Student: The target is bacterial dephospho-CoA kinase: MLKVGLTGGIASGKSTVAAMLRELGAHLVDTDQLARRAVAPGSAGLAWIVKAFGPGVLGPDHGLDRARLRELVFNDPAQRQRLNQIVHPLVMDMVNEALARLERSEPAGVAVVDVPLLFEVGWQARFDCTVLVYAPPAVQQARLRVRDGVDAPAARAALAAQMPIADKRAQADFLVDNSGSLDETRKQVEGLWARLKGLTSSVTSRNKSEPS

The starting minibinder is: MSDEPLTPEEVRRFAEFMVRERGFTREEFRSGSLTQGLYAIGFNEREATRVLARNAPLIEEIRRLLEEQ

Backbone model:
Amino acid sequence: MLKVGLTGGIASGKSTVAAMLRELGAHLVDTDQLARRAVAPGSAGLAWIVKAFGPGVLGPDHGLDRARLRELVFNDPAQRQRLNQIVHPLVMDMVNEALARLERSEPAGVAVVDVPLLFEVGWQARFDCTVLVYAPPAVQQARLRVRDGVDAPAARAALAAQMPIADKRAQADFLVDNSGSLDETRKQVEGLWARLKGLTSSVTSRNKSEPS
Amino acid sequence: MSDEPLTPEEVRRFAEFMVRERGFTREEFRSGSLTQGLYAIGFNEREATRVLARNAPLIEEIRRLLEEQ
């Protein structure tokens, strides 16, 4: 099975490209859903967070008090890092479990793992290749203003709180430029899909030739 | 952090606290440390983006202080 890391920037249209890949036959793994489950009520992640930060982080629904933890995230770099160090490995374990199940059912398939902050968290080496859904920063800002009703300074601030998309572009193996029409994006995704299917044969040969 | 807008004085005070007292670095800021933290507590991309956008004066002041260093 080919394991593809899919990422993008804020409002670059990653979900649009993911949907097109799914229509072509990709098996999607959504890390946003996994991250939410990793810290849900009754989860191991929630138990670890409570152990690390105390029960005062819990809200009335027995889940995380997101407002209280948001303050911690903004105010304390060391505690923010501690929180990330708890959660990131748990999400990666859930991703690996999902990929293992797909490998058993779809050994010749393409798995696309949707990771919003793939390069920021340093997960690129965990995949056979990476795909960036790209839009220029001006396009990202314009789309964010329409999508979320924010003004230009607010859009710039949100973009500034991530790795610049140019730095992501420099690291990605493949690029889908989603700055144009839907049809132009689909054409690129179709070309990308053909390349990914070709790589599936290479991954299968590599796995069989290195049994130890 | 309140859902109410911070005053300009509160923005300056909190940004100085984060950068000078708590040691928030330029590298951490550019690597998306704040956004990573929001995802870790269960915010999705859109929710995290809205939190960052609503805190734009604070984020811009943090960026300004980091560029001065």

Tutor: All structures and effects on binding discussed here are computed, not measured.

Student: What happens with M1K and N44F?

Tutor: The design underperforms in silico, so the start remains the parent. Lys1 gains contact with the target's Glu71, and loop residue 44, previously grazing target Asp32 and Arg36, now rests against them and Gln33. Those polar neighbors may suit phenylalanine poorly, and binder Leu34 also loses target Phe74.

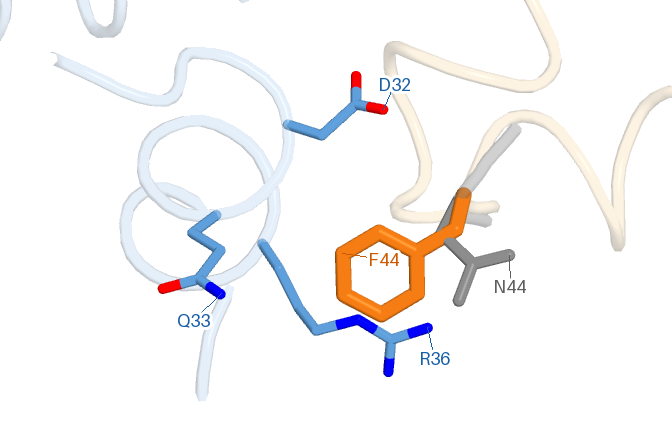
N44F beside Asp32, Gln33 and Arg36, with the old side chain gray, the new one orange and target residues blue. Here and below, any dashes link polar atoms that lie close in one sampled model; the text counts only contacts that most of the models share.

Student: And R30D with T49I?

Tutor: Predicted affinity decreases. In binder helix 2, Arg30 makes a salt bridge to target Asp167, a backbone hydrogen bond to Met163 and contact with Pro164. Aspartate loses these, and its charge probably suits Asp167 poorly. Ile49 adds target Ile10 and Asp148, but binder Arg46 loses target Arg147.

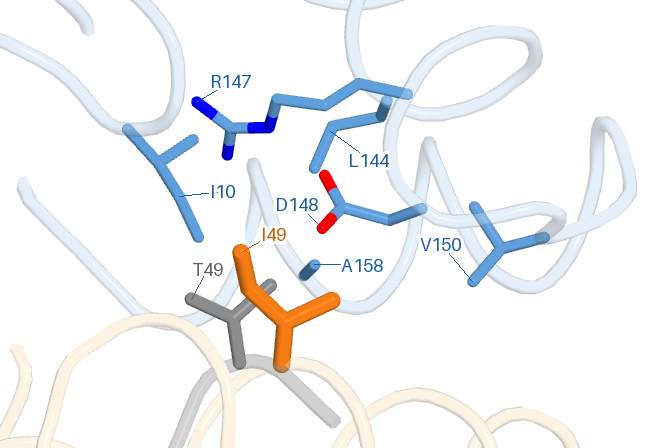
T49I with target Ile10, Leu144, Arg147 and Asp148.

Student: How do L34M and R63Q fare?

Tutor: This design is predicted to bind more tightly and becomes the parent. In helix 3, Met34 keeps leucine's contact with target Phe74 but leaves Arg80, while position 63 stays marginal. Binder helix 1 gains contacts with target Asn75, Asp76 and Pro77, so flexible methionine may let it settle better, though neither change is tested alone.

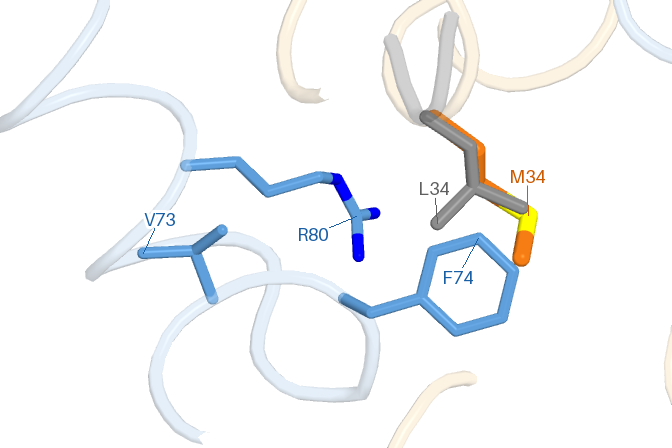
L34M with target Val73, Phe74 and Arg80.

Student: What about F43Y and L52I?

Tutor: The pair is predicted to be neutral, and the parent stays. Tyr43 keeps the loop against target Arg66 and adds a hydrogen bond to Arg70. In helix 4, Ile52 meets target Phe74, Ala158 and Ala161 just as leucine does, while binder Ala53 loses target Val150. The changes could be harmless or could cancel.

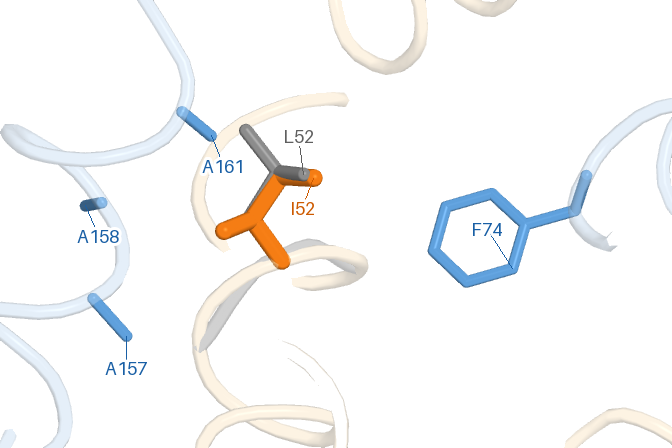
L52I with target Phe74, Ala158 and Ala161.

Student: Next, A40Q and I41F?

Tutor: The predicted effect is strongly negative. Both sit in helix 3. Gln40 keeps alanine's contacts with target Leu83 and Val87 and adds hydrogen bonds to Asn84 and His88. Phe41 reaches target Val73 but gives up isoleucine's contacts with Arg66 and Arg70, and binder Leu38 loses target Phe74. The ring may be too bulky, though glutamine could share the blame.

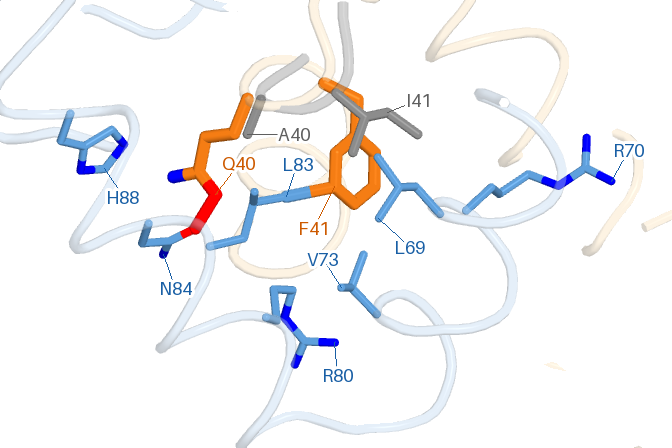
I41F and A40Q with target Leu69, Arg70, Val73, Leu83, Asn84 and His88.

Student: What do L52K and I59T do?

Tutor: Predicted affinity drops sharply, and no reliable bound arrangement emerges. In the parent, Leu52 lies against target Phe74, Ala158 and Ala161, and Ile59 against Ala157. Putting a charge and a smaller polar group on this nonpolar face of helix 4 probably spoils its packing.

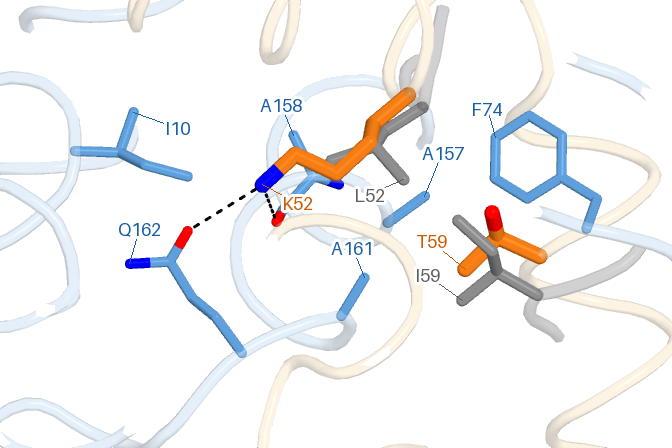
L52K and I59T with target Phe74, Ala157, Ala158 and Ala161.

Student: And F14N, F29L and A40Y together?

Tutor: They outperform the parent in silico, and all are carried forward. Compared with alanine, Tyr40 leaves target Leu83, keeps Val87, and reaches Asn84 and His88, hydrogen bonding to the histidine. Asn14 still touches target Asn75, and Leu29 keeps Ala161 but loses Ala160. The tyrosine's reach is a plausible contributor, but the glutamine design also bonds to His88, so that bond guarantees nothing.

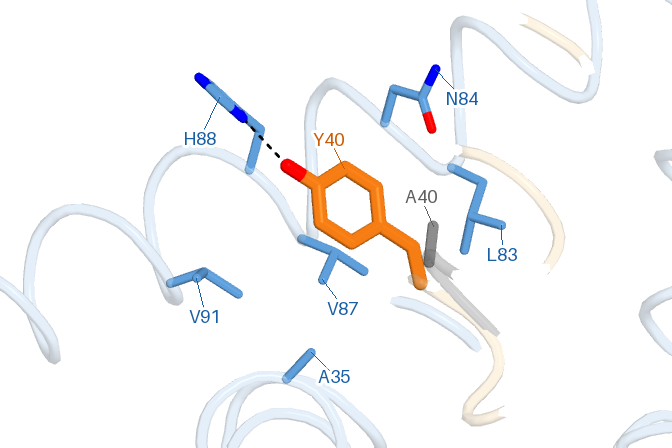
A40Y with target Leu83, Asn84, Val87 and His88.

Student: How about F43M and L58W?

Tutor: The design is predicted to bind far more weakly. Phe43 lies against target Arg66 and Arg70, whereas methionine only brushes Arg36 and Arg70. Aromatic rings pair well with arginine, so losing this one may be costly. In helix 4, Trp58 keeps target Phe74 and adds Asn75, but its bulk may disturb helix 1, which loses some contacts nearby.

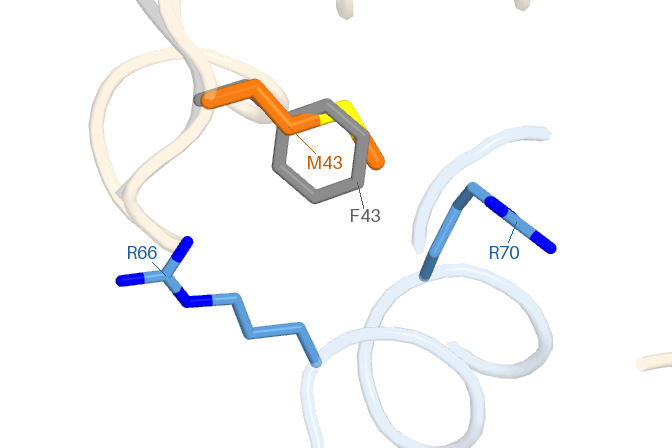
F43M with target Arg66 and Arg70.

Student: What comes of R22F and A53F?

Tutor: They are predicted to be deleterious. Phe22, in helix 1, touches target Pro77 and Ala78 but forfeits arginine's salt bridge to Asp76. Phe53 extends beyond alanine's partners, target Val150 and Ala154, to Leu144, Asp148 and Ala158. The added contact may not repay the lost charge pair, or the ring may crowd the site.

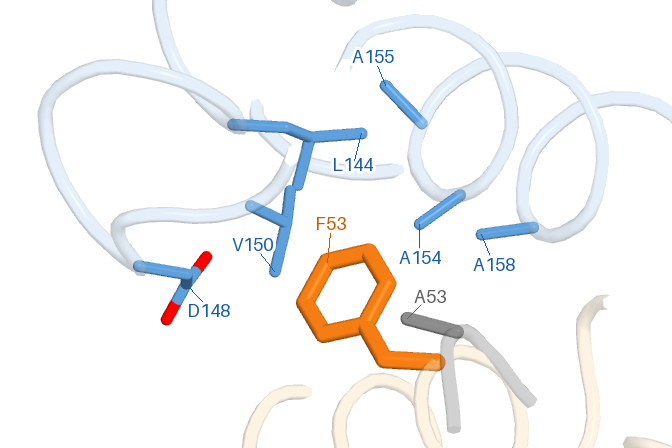
A53F with target Leu144, Asp148, Val150, Ala154 and Ala158.

Student: Now L29F, M34F and F43W?

Tutor: This design underperforms badly in silico. Phe29 trades target Ala161 for Ala160, and Phe34 stays on Phe74. Trp43 keeps target Arg70 but loses Arg66, as does the backbone hydrogen bond from binder Gly42. Tryptophan may be too large for this loop, although three enlarged side chains leave the cause uncertain.

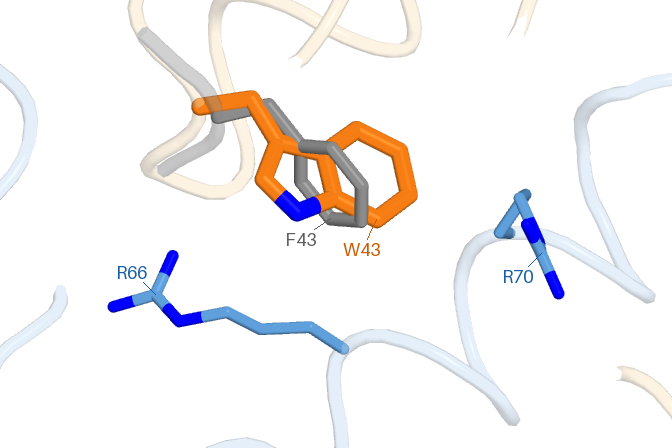
F43W with target Arg66 and Arg70.

Student: What if M34L and Y40A restore those starting residues?

Tutor: The predicted effect is negative. Leu34 regains target Arg80, while binder helix 1 loses contacts with target Asp76 and Pro77. Ala40 returns to target Leu83 and Val87, giving up Asn84 and His88. This supports keeping Met34 and Tyr40 as a pair, without showing which matters more.

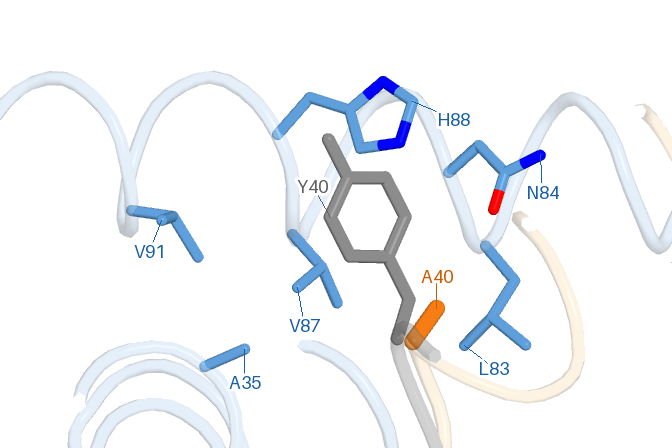
Y40A with target Leu83, Asn84, Val87 and His88.

Student: And R22M, Y39D and F43R?

Tutor: Predicted affinity falls steeply, leaving no dependable model of the complex. The changes remove Arg22's salt bridge to target Asp76, replace the Tyr39 ring on target Pro116 and Leu117 with a charge, and put arginine where Phe43 meets target Arg66 and Arg70. Lost pairing, buried charge and repulsion could each contribute.

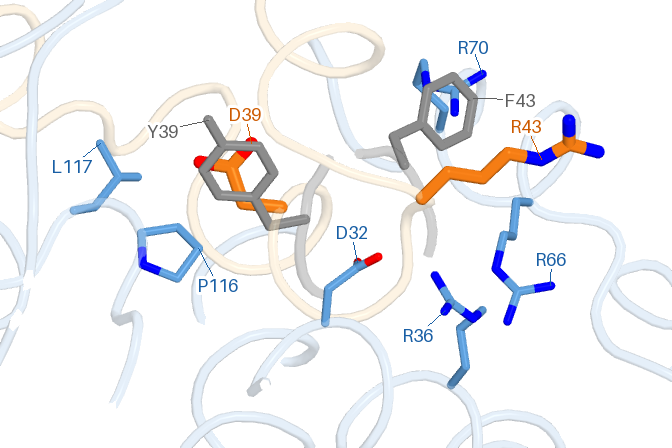
Y39D and F43R with target Arg66, Arg70, Pro116 and Leu117.

Student: What about S31N and F43Y?

Tutor: They are predicted to be beneficial, making this the new parent. Tyr43 keeps phenylalanine's contacts with both target arginines and adds a hydrogen bond to Arg70. Asn31, like serine, only skims target Glu120, now also brushing Met163. The hydroxyl is a tempting explanation, but F43Y is neutral alongside L52I in an earlier parent, so the credit stays open.

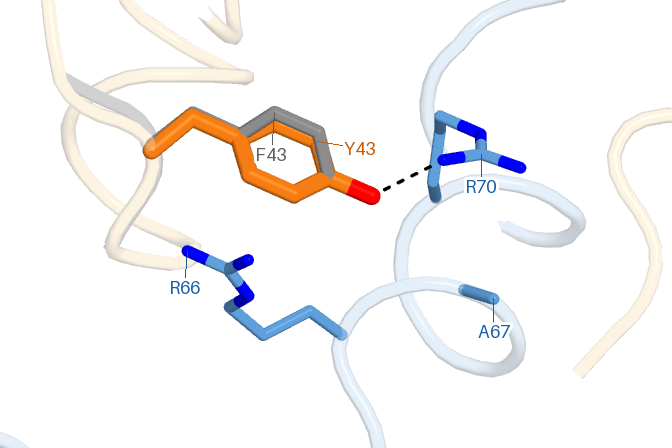
F43Y with target Arg66, Ala67 and Arg70.

Student: How do L29E and A56Q compare?

Tutor: The design is predicted to bind more weakly. Leu29 rests on target Ala161, while glutamate makes only glancing contact there, perhaps because a small nonpolar surface offers its charge nothing. In helix 4, Gln56 adds target Pro153 and Ala157 to alanine's contact with Ala154, without a net benefit for the pair.

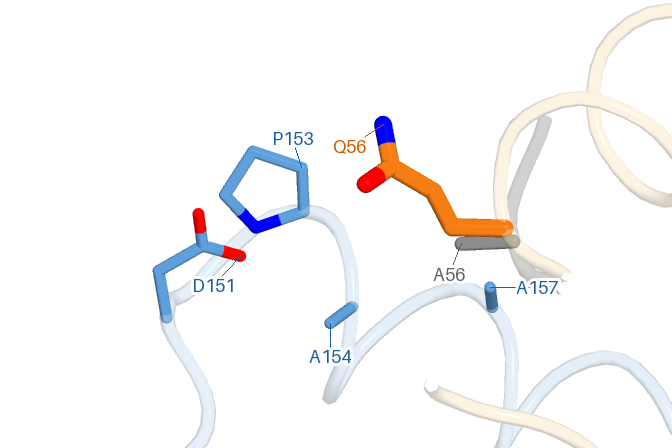
A56Q with target Pro153, Ala154 and Ala157.

Student: And N55V with A56S?

Tutor: Predicted affinity decreases greatly. Val55 still meets target Phe74 and Ser56 still meets Ala154, so the contacts explain little. Branched valine and polar serine are both modest helix formers, and together they might unsettle helix 4.

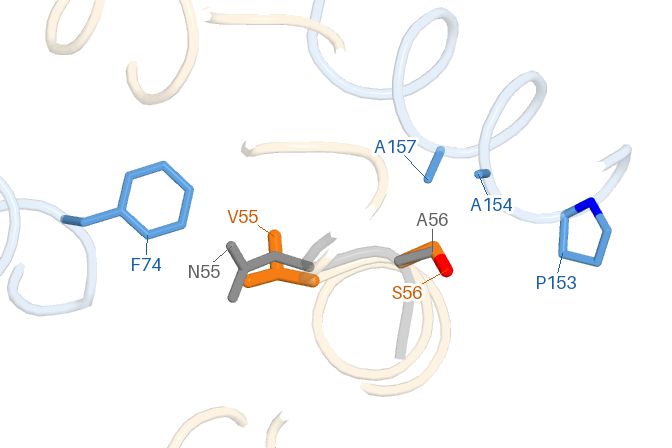
A56S and N55V with target Phe74, Pro153, Ala154 and Ala157.

Student: What is the effect of N14Y and M18F?

Tutor: They underperform in silico. Both helix 1 positions keep their target partners, Asn75 for Tyr14 and Asn75 and Pro77 for Phe18. Farther off, target Leu83 shifts its contact from binder Tyr40 to Ile41. The rings find no new partners, but the reason for the decline is unclear.

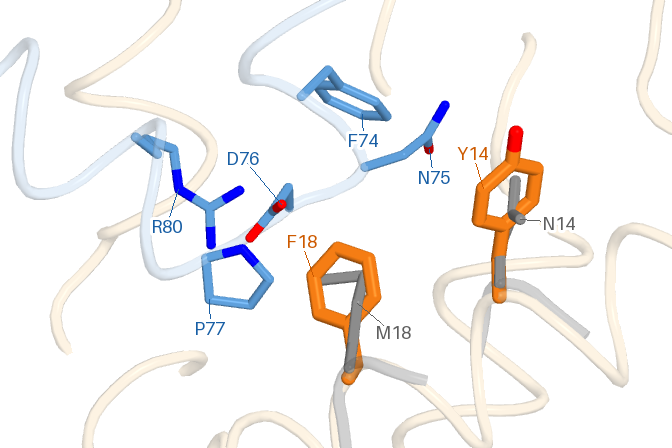
M18F and N14Y with target Phe74, Asn75, Asp76 and Pro77.

Student: Which design is best overall?

Tutor: The one carrying F14N, F29L, S31N, L34M, A40Y, F43Y and R63Q. It has a confidently modelled interface and is predicted to bind much more tightly than the start.

Its sequence is: MSDEPLTPEEVRRNAEFMVRERGFTREELRNGSMTQGLYYIGYNEREATRVLARNAPLIEEIQRLLEEQ

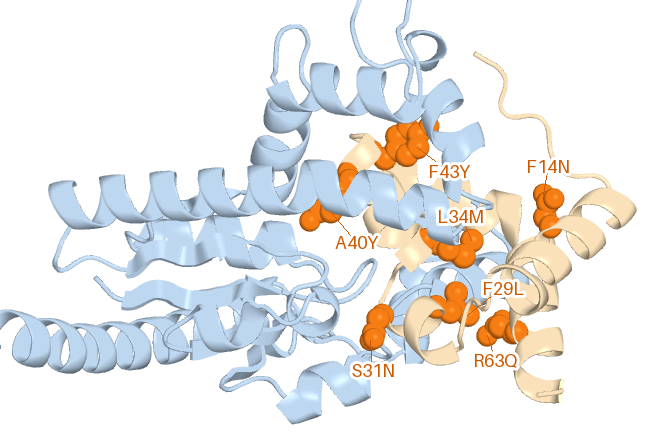
The final complex, with the target pale blue, the binder pale orange and side chains that differ from the start as orange spheres.

Student: So what does this target want from a binder?

Tutor: The predictions favor a largely nonpolar center. Binder Met34, Leu38, Val51, Leu52 and Leu58, along with Asn55, gather around target Phe74. Binder Tyr39 covers target Pro116 and Leu117, while compact nonpolar residues at binder positions 29, 53, 56 and 59 face the target's alanine-rich helix.

They also favor Tyr40 reaching target His88, Ile41 against target Leu69 and Arg70, and tyrosine or phenylalanine at binder position 43 against target Arg66 and Arg70. The best design keeps complementary charges too, pairing binder Arg22, Arg30 and Glu47 with target Asp76, Asp167 and Arg66, respectively.

Since the changes come in groups, the cautions are inferences. The predictions disfavor charges at binder positions 29, 39 and 52, losing the arginines at 22 and 30, weaker helix formers in helix 4, and bulkier rings at 41, 43, 53 or 58, even where a larger side chain touches more of the target.